Edits to an antibody Fv against cytidine deaminase

The target is a cytidine deaminase from the Terrabacteria group.

Target sequence: MDNIWNDLYNAAKRVQNGREISPFIEAGGVSAALLTKSGNIYVGVCIDTACSLGMCAERNAIANMITNGESKIDKLVALMPNGKTGMPCGACRELMMQLDKESGEIEILLDIESQKTVRLKELVPEWWGNERFE

Starting Fv, with heavy (H:) and light (L:) chains each numbered sequentially: VH: QVQLQESGPGLVKPSETLSLTCAVSGYSISSFNKLGWIRQPPGKGLEWIGSINAQGITSYNPSLKSRVTISVDTSKNQFSLKLSSVTAADTAVYYCAGQLQGGPHDENWGQGTLVTVSS VL: QSVLTQPPSVSAAPGQKVTISCSGSSSLSSRYVVSWYQQLPGTAPKRLIYDDSKRLSGIPDRFSGSKSGTSATLGITGLQTGDEADYYCGTFDTSLGWVFGGGTKLEIK

Modelled complex:
Amino acid sequence: MDNIWNDLYNAAKRVQNGREISPFIEAGGVSAALLTKSGNIYVGVCIDTACSLGMCAERNAIANMITNGESKIDKLVALMPNGKTGMPCGACRELMMQLDKESGEIEILLDIESQKTVRLKELVPEWWGNERFE
Amino acid sequence: QVQLQESGPGLVKPSETLSLTCAVSGYSISSFNKLGWIRQPPGKGLEWIGSINAQGITSYNPSLKSRVTISVDTSKNQFSLKLSSVTAADTAVYYCAGQLQGGPHDENWGQGTLVTVSS
Amino acid sequence: QSVLTQPPSVSAAPGQKVTISCSGSSSLSSRYVVSWYQQLPGTAPKRLIYDDSKRLSGIPDRFSGSKSGTSATLGITGLQTGDEADYYCGTFDTSLGWVFGGGTKLEIK
């Protein structure tokens, strides 16, 4: 239990490298790692752009997961530039909820030292899409 | 065509270290999302030993964790298993296996190699 | 002791249907997903089913998987003599890593 949250945290931290890509693009200040129900880890970093073309770290990690033929997330960590955990934005929450009928049970790390978590369903109360899975 | 092939000594003395190598051909080892070792004692079931993923994270069966090391040598396109302090209970067929990026549910297994632990 | 329990053996005649159960212990997450493997005599195992019910490419549709609560089932219809093998369920657990069931020998008589 404790080792998997540390593994995810460290995976996200290893790819966290905020840098300028071009005068239009910064990337890597926020990172994310996810664990799939099959036990695989995928990582992603944020891309911040002029003209609002950016992509959150969580969505980049999910794109990696989907590219690799998986769609079921068990656990998620996102790291802010200050090294603390952060909550996914509304767009990331929506993408995760749409991935799988059990996505509401995804655990999201609140704090690495205490390993307290929150479930995605608690962040998206009365989610509009529940009946579409039926 | 991906091929995985185990190699190493077929006989290991008790208390010594079992050491196996899995040679990967057909793809660069860097194209794998996960690499692992599984064993099967003669006439018995499968037991997962451990794995290493593309981020370099190792995961080991808790019953073996204190004795097991899995590592990758990208320059030789190989990965390895070391199991220390072996006993007769470690006699088994040892398989290596790998999951390519893009298809993590479809595994490629080696043919297996029998390792006997005996005086 | 395996956290996934399977019957030691099942048998059926050619052309019939068989089911193989796999029961997860209460220590597994209630959200675990199951894979199924076939091991033909003298060969390495091959994954047939992942995510409880999804077949890998090339696996005939007479192999099916389902899961209800903590119990998973592999179904094989239209049994052929080439289906005689050992069958294993498997799952990932965050504490144990990958775990296999004890295996079920399918005999075709």

All structures and effects on binding described here come from computation, and none has been measured in an experiment.

The first mutant, H:p.Asn53Ser in CDR-H2, scores level with the starting Fv. H:Asn53 only grazes target Ile41, and the shorter serine has no consistent contact, although nearby H:Gln55 gains a hydrogen bond to the Ile41 backbone. The asparagine seems to contribute little. The starting Fv remains the parent sequence, the best design so far and the one on which the next mutant is built.

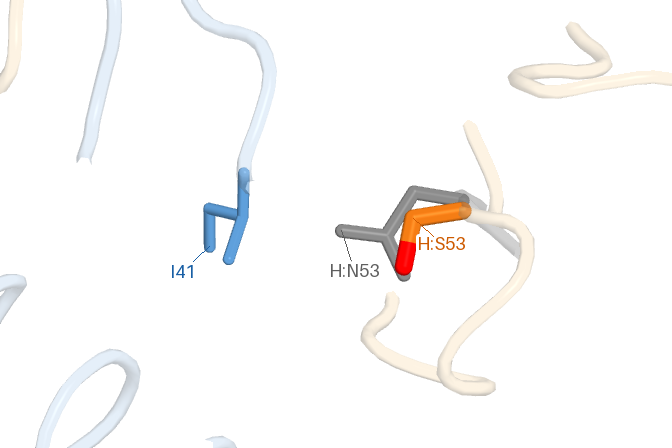
H:p.Asn53Ser beside target Ile41, with the old side chain in gray, the new one in orange and the target in blue. In every panel, a dashed line is a polar contact in that particular model; only those that persist from model to model count as bonds in the text.

L:p.Arg31Tyr + L:p.Asp51Ser is predicted to weaken binding. In CDR-L1, L:Arg31 forms a salt bridge with target Asp74 and hydrogen-bonds through its backbone to target Lys37. Tyrosine avoids the like-charge pairing with Lys37 and lies against target Lys37, Glu102 and Glu105, but makes neither polar bond. In CDR-L2, serine hardly reaches target Lys72, which L:Asp51 rested against and which L:Val33 now contacts. Either edit could account for the drop, and neither is kept.

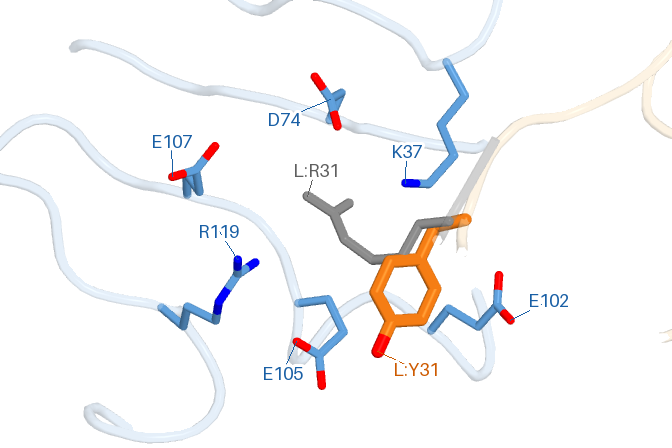
L:p.Arg31Tyr among target Lys37, Asp74, Glu102 and Glu105.

H:p.Lys34Tyr in CDR-H1 leaves the score essentially unchanged. The lysine hydrogen-bonds to target Asn40 and the backbone of target Gly39, whereas tyrosine simply leans on Asn40. Elsewhere, H:Gln55 gains contact with target Ile41 and a backbone hydrogen bond to target Arg14, and L:Arg31 reaches target Glu102. These gains may offset the lost bonds. The parent sequence keeps its lysine.

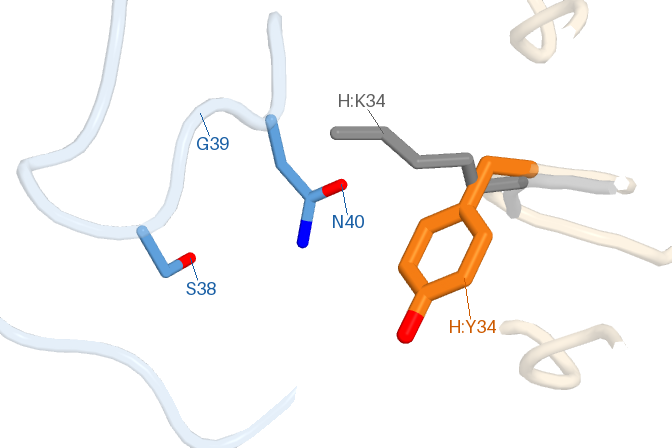
H:p.Lys34Tyr with target Ser38, Gly39 and Asn40.

H:p.Ile57Asp in CDR-H2 ranks alongside the parent sequence. Isoleucine sits against target Asp7. Aspartate holds that contact and adds a salt bridge to target Arg14, but also puts a negative charge next to Asp7. Attraction and repulsion plausibly cancel, and the edit is not carried forward.

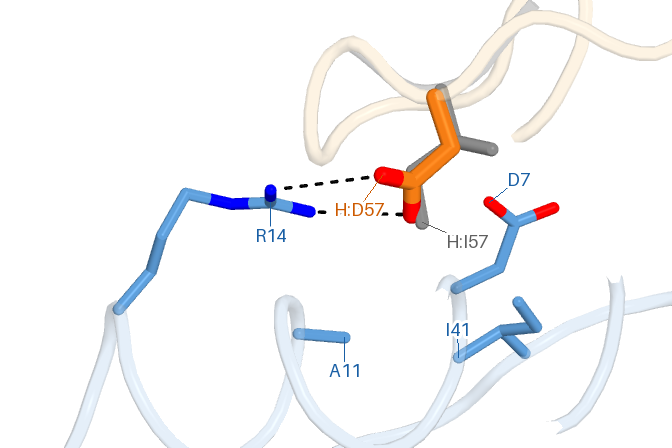
H:p.Ile57Asp near target Asp7, Ala11, Arg14 and Ile41.

H:p.Gln55Leu, also in CDR-H2, is predicted to strengthen binding. Glutamine only brushes target Arg14, Ile41 and Val43, while leucine settles against Val43 and hydrogen-bonds through its backbone to Arg14. A nonpolar side chain probably suits this valine, on a target strand, better than an amide does. This mutant becomes the parent sequence.

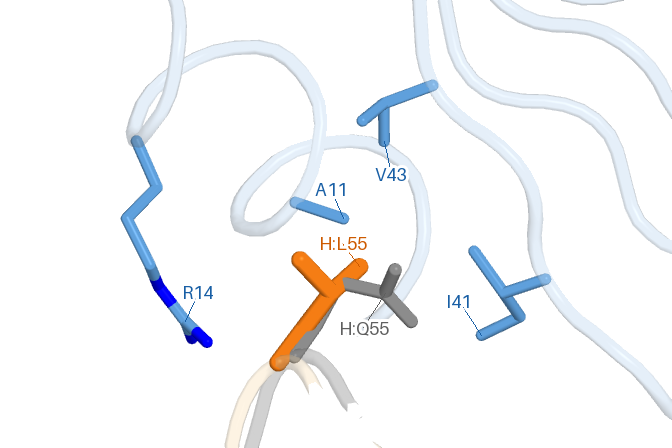
H:p.Gln55Leu with target Ala11, Arg14, Ile41 and Val43.

L:p.Phe92Asp in CDR-L3 scores far below the parent sequence. The phenylalanine ring covers target Leu35, Ser38 and Gly39. The mutant cannot be placed reliably on the target, so its contacts are unknown. Putting a small charged group where a large nonpolar ring lay is a likely cause, and the edit is discarded.

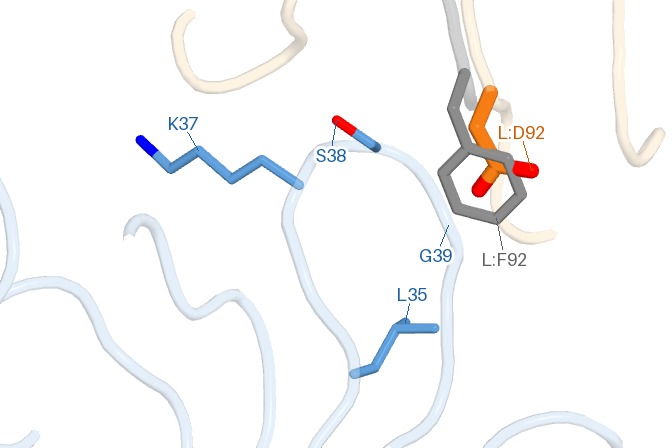
L:p.Phe92Asp with target Leu35, Lys37, Ser38 and Gly39.

H:p.Leu55Asn is expected to reduce affinity. Asparagine, similar in size to leucine but polar, preserves the backbone hydrogen bond to target Arg14 and loses the contact with target Val43. Farther away, H:Pro104 leaves target Asn68, while L:Arg31 gains contact with target Lys37 and a salt bridge to target Asp74. The result suggests that leucine's advantage owes more to nonpolar contact than to the backbone bond. Leucine stays.

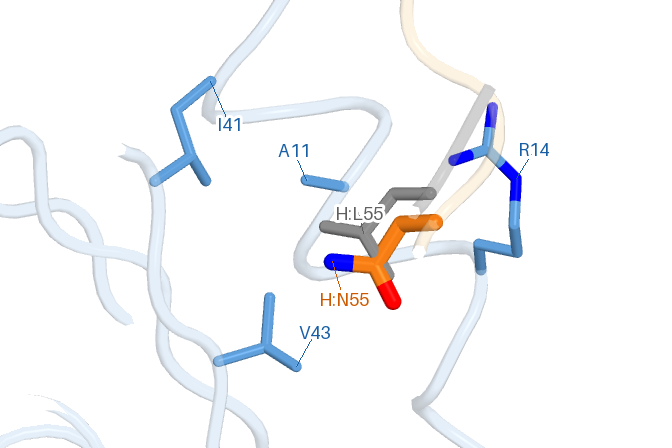
H:p.Leu55Asn facing target Ala11, Arg14, Ile41 and Val43.

L:p.Phe92Leu is inferior by the score. Leucine only skims target Leu35 and Gly39, where phenylalanine lay firmly across both and Ser38. L:Arg31 loses contact with target Glu105, and new polar bonds from L:Arg31 to target Asp74 and from H:His105 to the target Gly69 backbone do not make up the difference. Being nonpolar appears insufficient here without the breadth of the ring, and the parent sequence retains phenylalanine.

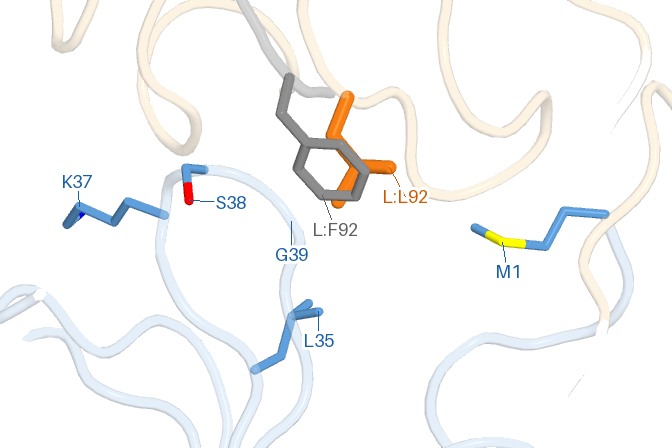
L:p.Phe92Leu beside target Leu35, Lys37, Ser38 and Gly39.

H:p.Ile57Ser ranks lower than the parent sequence. Serine makes no lasting contact with the target, so the contact between isoleucine and Asp7, on a target helix, disappears. Since aspartate kept that contact and was tolerated, reaching the helix may matter more here than being hydrophobic. The edit is dropped.

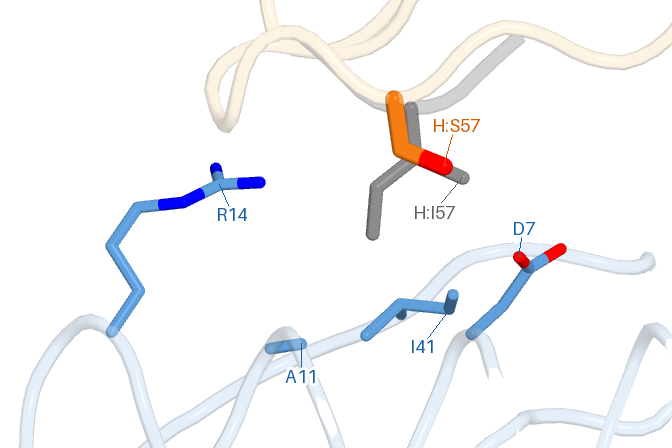
H:p.Ile57Ser with target Asp7, Ala11, Arg14 and Ile41.

H:p.Ala54Tyr in CDR-H2 is expected to enhance affinity. Alanine has no stable contact, whereas tyrosine hydrogen-bonds to the backbone of target Ile41. H:Asn33 also gains a hydrogen bond to target Asn40, though H:Leu55 gives up its contact with target Val43. The longer side chain presumably spans a gap to the target strand, which seems to outweigh that loss. The edit joins H:p.Gln55Leu in the parent sequence.

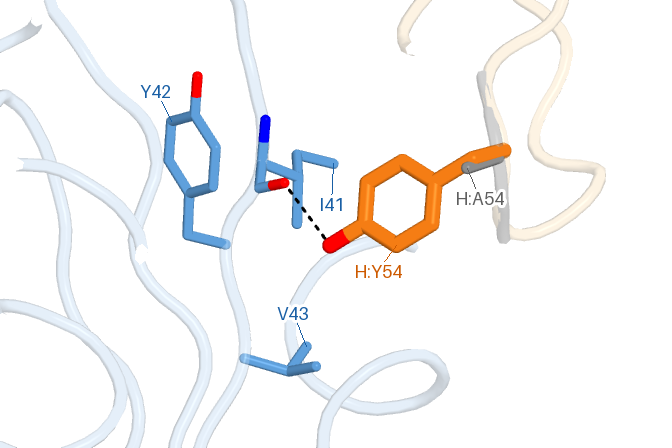
H:p.Ala54Tyr along target Ile41, Tyr42 and Val43.

H:p.Asn33Leu + L:p.Asp51Glu scores above the parent sequence. In CDR-H1, leucine trades the hydrogen bond to target Asn40 for close packing against Asn40 and target Tyr42, and H:Gln99 loses its own bond to Asn40. In CDR-L2, glutamate, one methylene longer than aspartate, stays against target Lys72 and adds hydrogen bonds to the side chain and backbone of target Ser71. The gain comes despite like charges drawing close, L:Glu51 to target Glu70 and L:Arg31 to target Arg119. Better packing, longer reach or both could be responsible, as neither edit is tested alone. Both are carried forward.

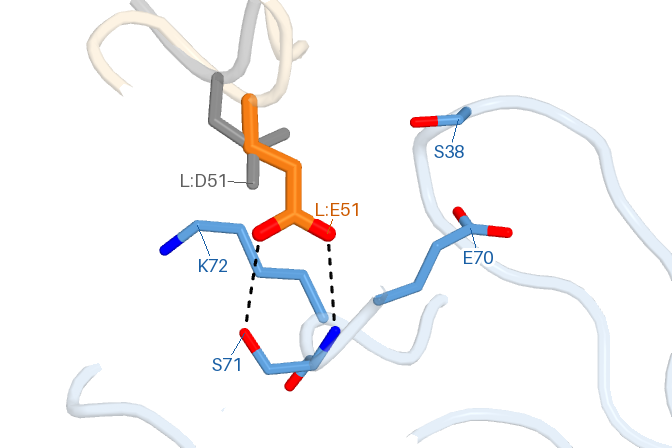
L:p.Asp51Glu with target Ser38, Glu70, Ser71 and Lys72.

H:p.Gly56Lys + H:p.Leu100Met has no appreciable effect on predicted binding. Before and after, position H:56 in CDR-H2 only grazes target Arg14, and position H:100 in CDR-H3 only grazes target Asn68. Neither new side chain finds a firm partner, and the parent sequence stands.

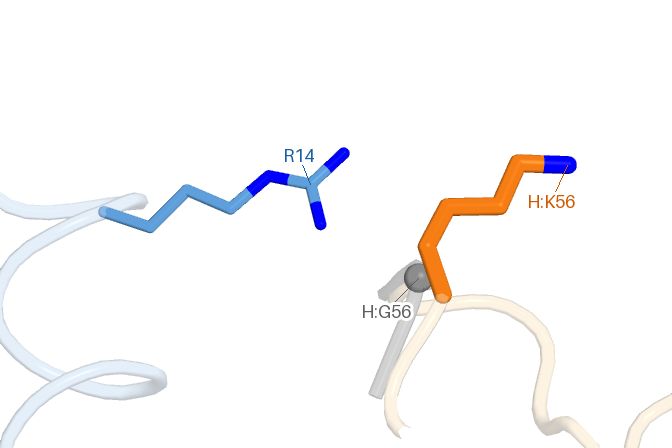
H:p.Gly56Lys near target Arg14.

H:p.Gln99Leu in CDR-H3 scores about the same as the parent sequence. Both side chains make only glancing contact with target Asn40. H:Pro104 gains contact with target Gly69, while L:Val33 loses its contact with target Lys72. Polarity at H:99 seems to matter little in this setting, and the edit is not adopted.

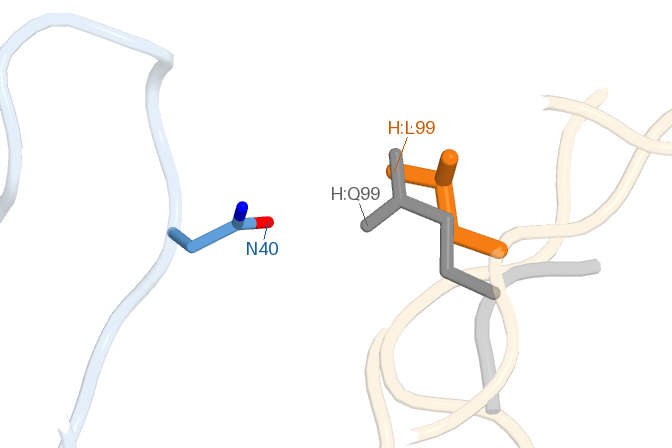
H:p.Gln99Leu next to target Asn40.

H:p.Ser59Lys + H:p.Leu100Gly is predicted to weaken binding. In CDR-H2, lysine forms a salt bridge with target Asp7 where serine had no regular contact. Glycine, like leucine, scarcely meets target Asn68, but H:Gly102 loses its backbone hydrogen bond to that residue, while H:Gln99 regains its bond to target Asn40. Glycine may loosen CDR-H3 enough to outweigh the new bonds, although the effects of the two edits cannot be separated. Neither is kept.

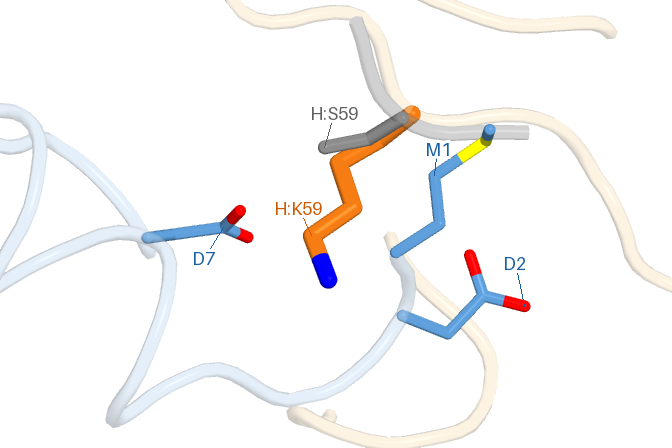
H:p.Ser59Lys with target Met1, Asp2 and Asp7.

The best design overall carries H:p.Asn33Leu + H:p.Ala54Tyr + H:p.Gln55Leu + L:p.Asp51Glu. It ranks far higher than the starting Fv, and its interface is predicted with confidence.

Final sequence: VH: QVQLQESGPGLVKPSETLSLTCAVSGYSISSFLKLGWIRQPPGKGLEWIGSINYLGITSYNPSLKSRVTISVDTSKNQFSLKLSSVTAADTAVYYCAGQLQGGPHDENWGQGTLVTVSS VL: QSVLTQPPSVSAAPGQKVTISCSGSSSLSSRYVVSWYQQLPGTAPKRLIYEDSKRLSGIPDRFSGSKSGTSATLGITGLQTGDEADYYCGTFDTSLGWVFGGGTKLEIK

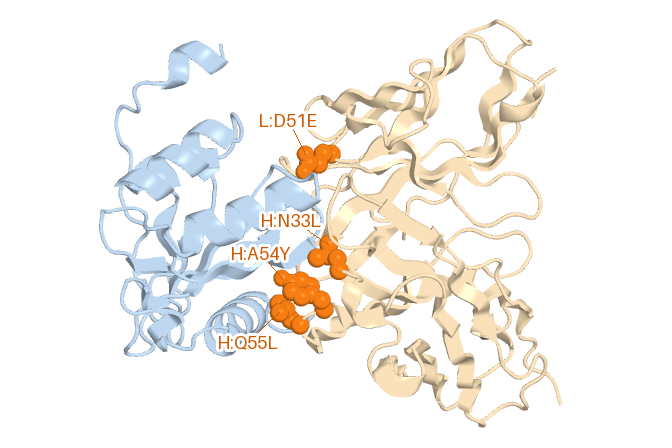
The whole final complex, with the target in pale blue, the binder in pale orange and the side chains that differ from the start as orange spheres.

The predictions favor a binder whose heavy chain engages the target strand from Gly39 to Val43 with both packing and hydrogen bonds. That means a long hydrogen-bonding side chain such as tyrosine at H:54, and leucine over an amide at H:55. H:Lys34 bonds to the same strand, though tyrosine does about as well. Position H:57 needs a side chain that reaches target Asp7, and the H:Gly102 backbone holds target Asn68.

On the light chain, the clearest preference is for the aromatic ring of L:Phe92 over target Leu35, Ser38 and Gly39. Glutamate at L:51, reaching target Ser71, is favored jointly with leucine at H:33 against target Asn40 and Tyr42. L:Arg31 and L:Val33 meet the target loop at Lys37, while L:Tyr50 and L:Lys54 hydrogen-bond to target Gly69 and Ser71, respectively.

The predictions disfavor leucine and especially aspartate at L:92, asparagine at H:55 and serine at H:57. They also disfavor tyrosine at L:31 paired with serine at L:51, and lysine at H:59 paired with glycine at H:100. Neither mutant that adds a salt bridge to target Asp7 or Arg14 improves the score, so a new charge pair there should be weighed against neighboring charges and any contacts lost.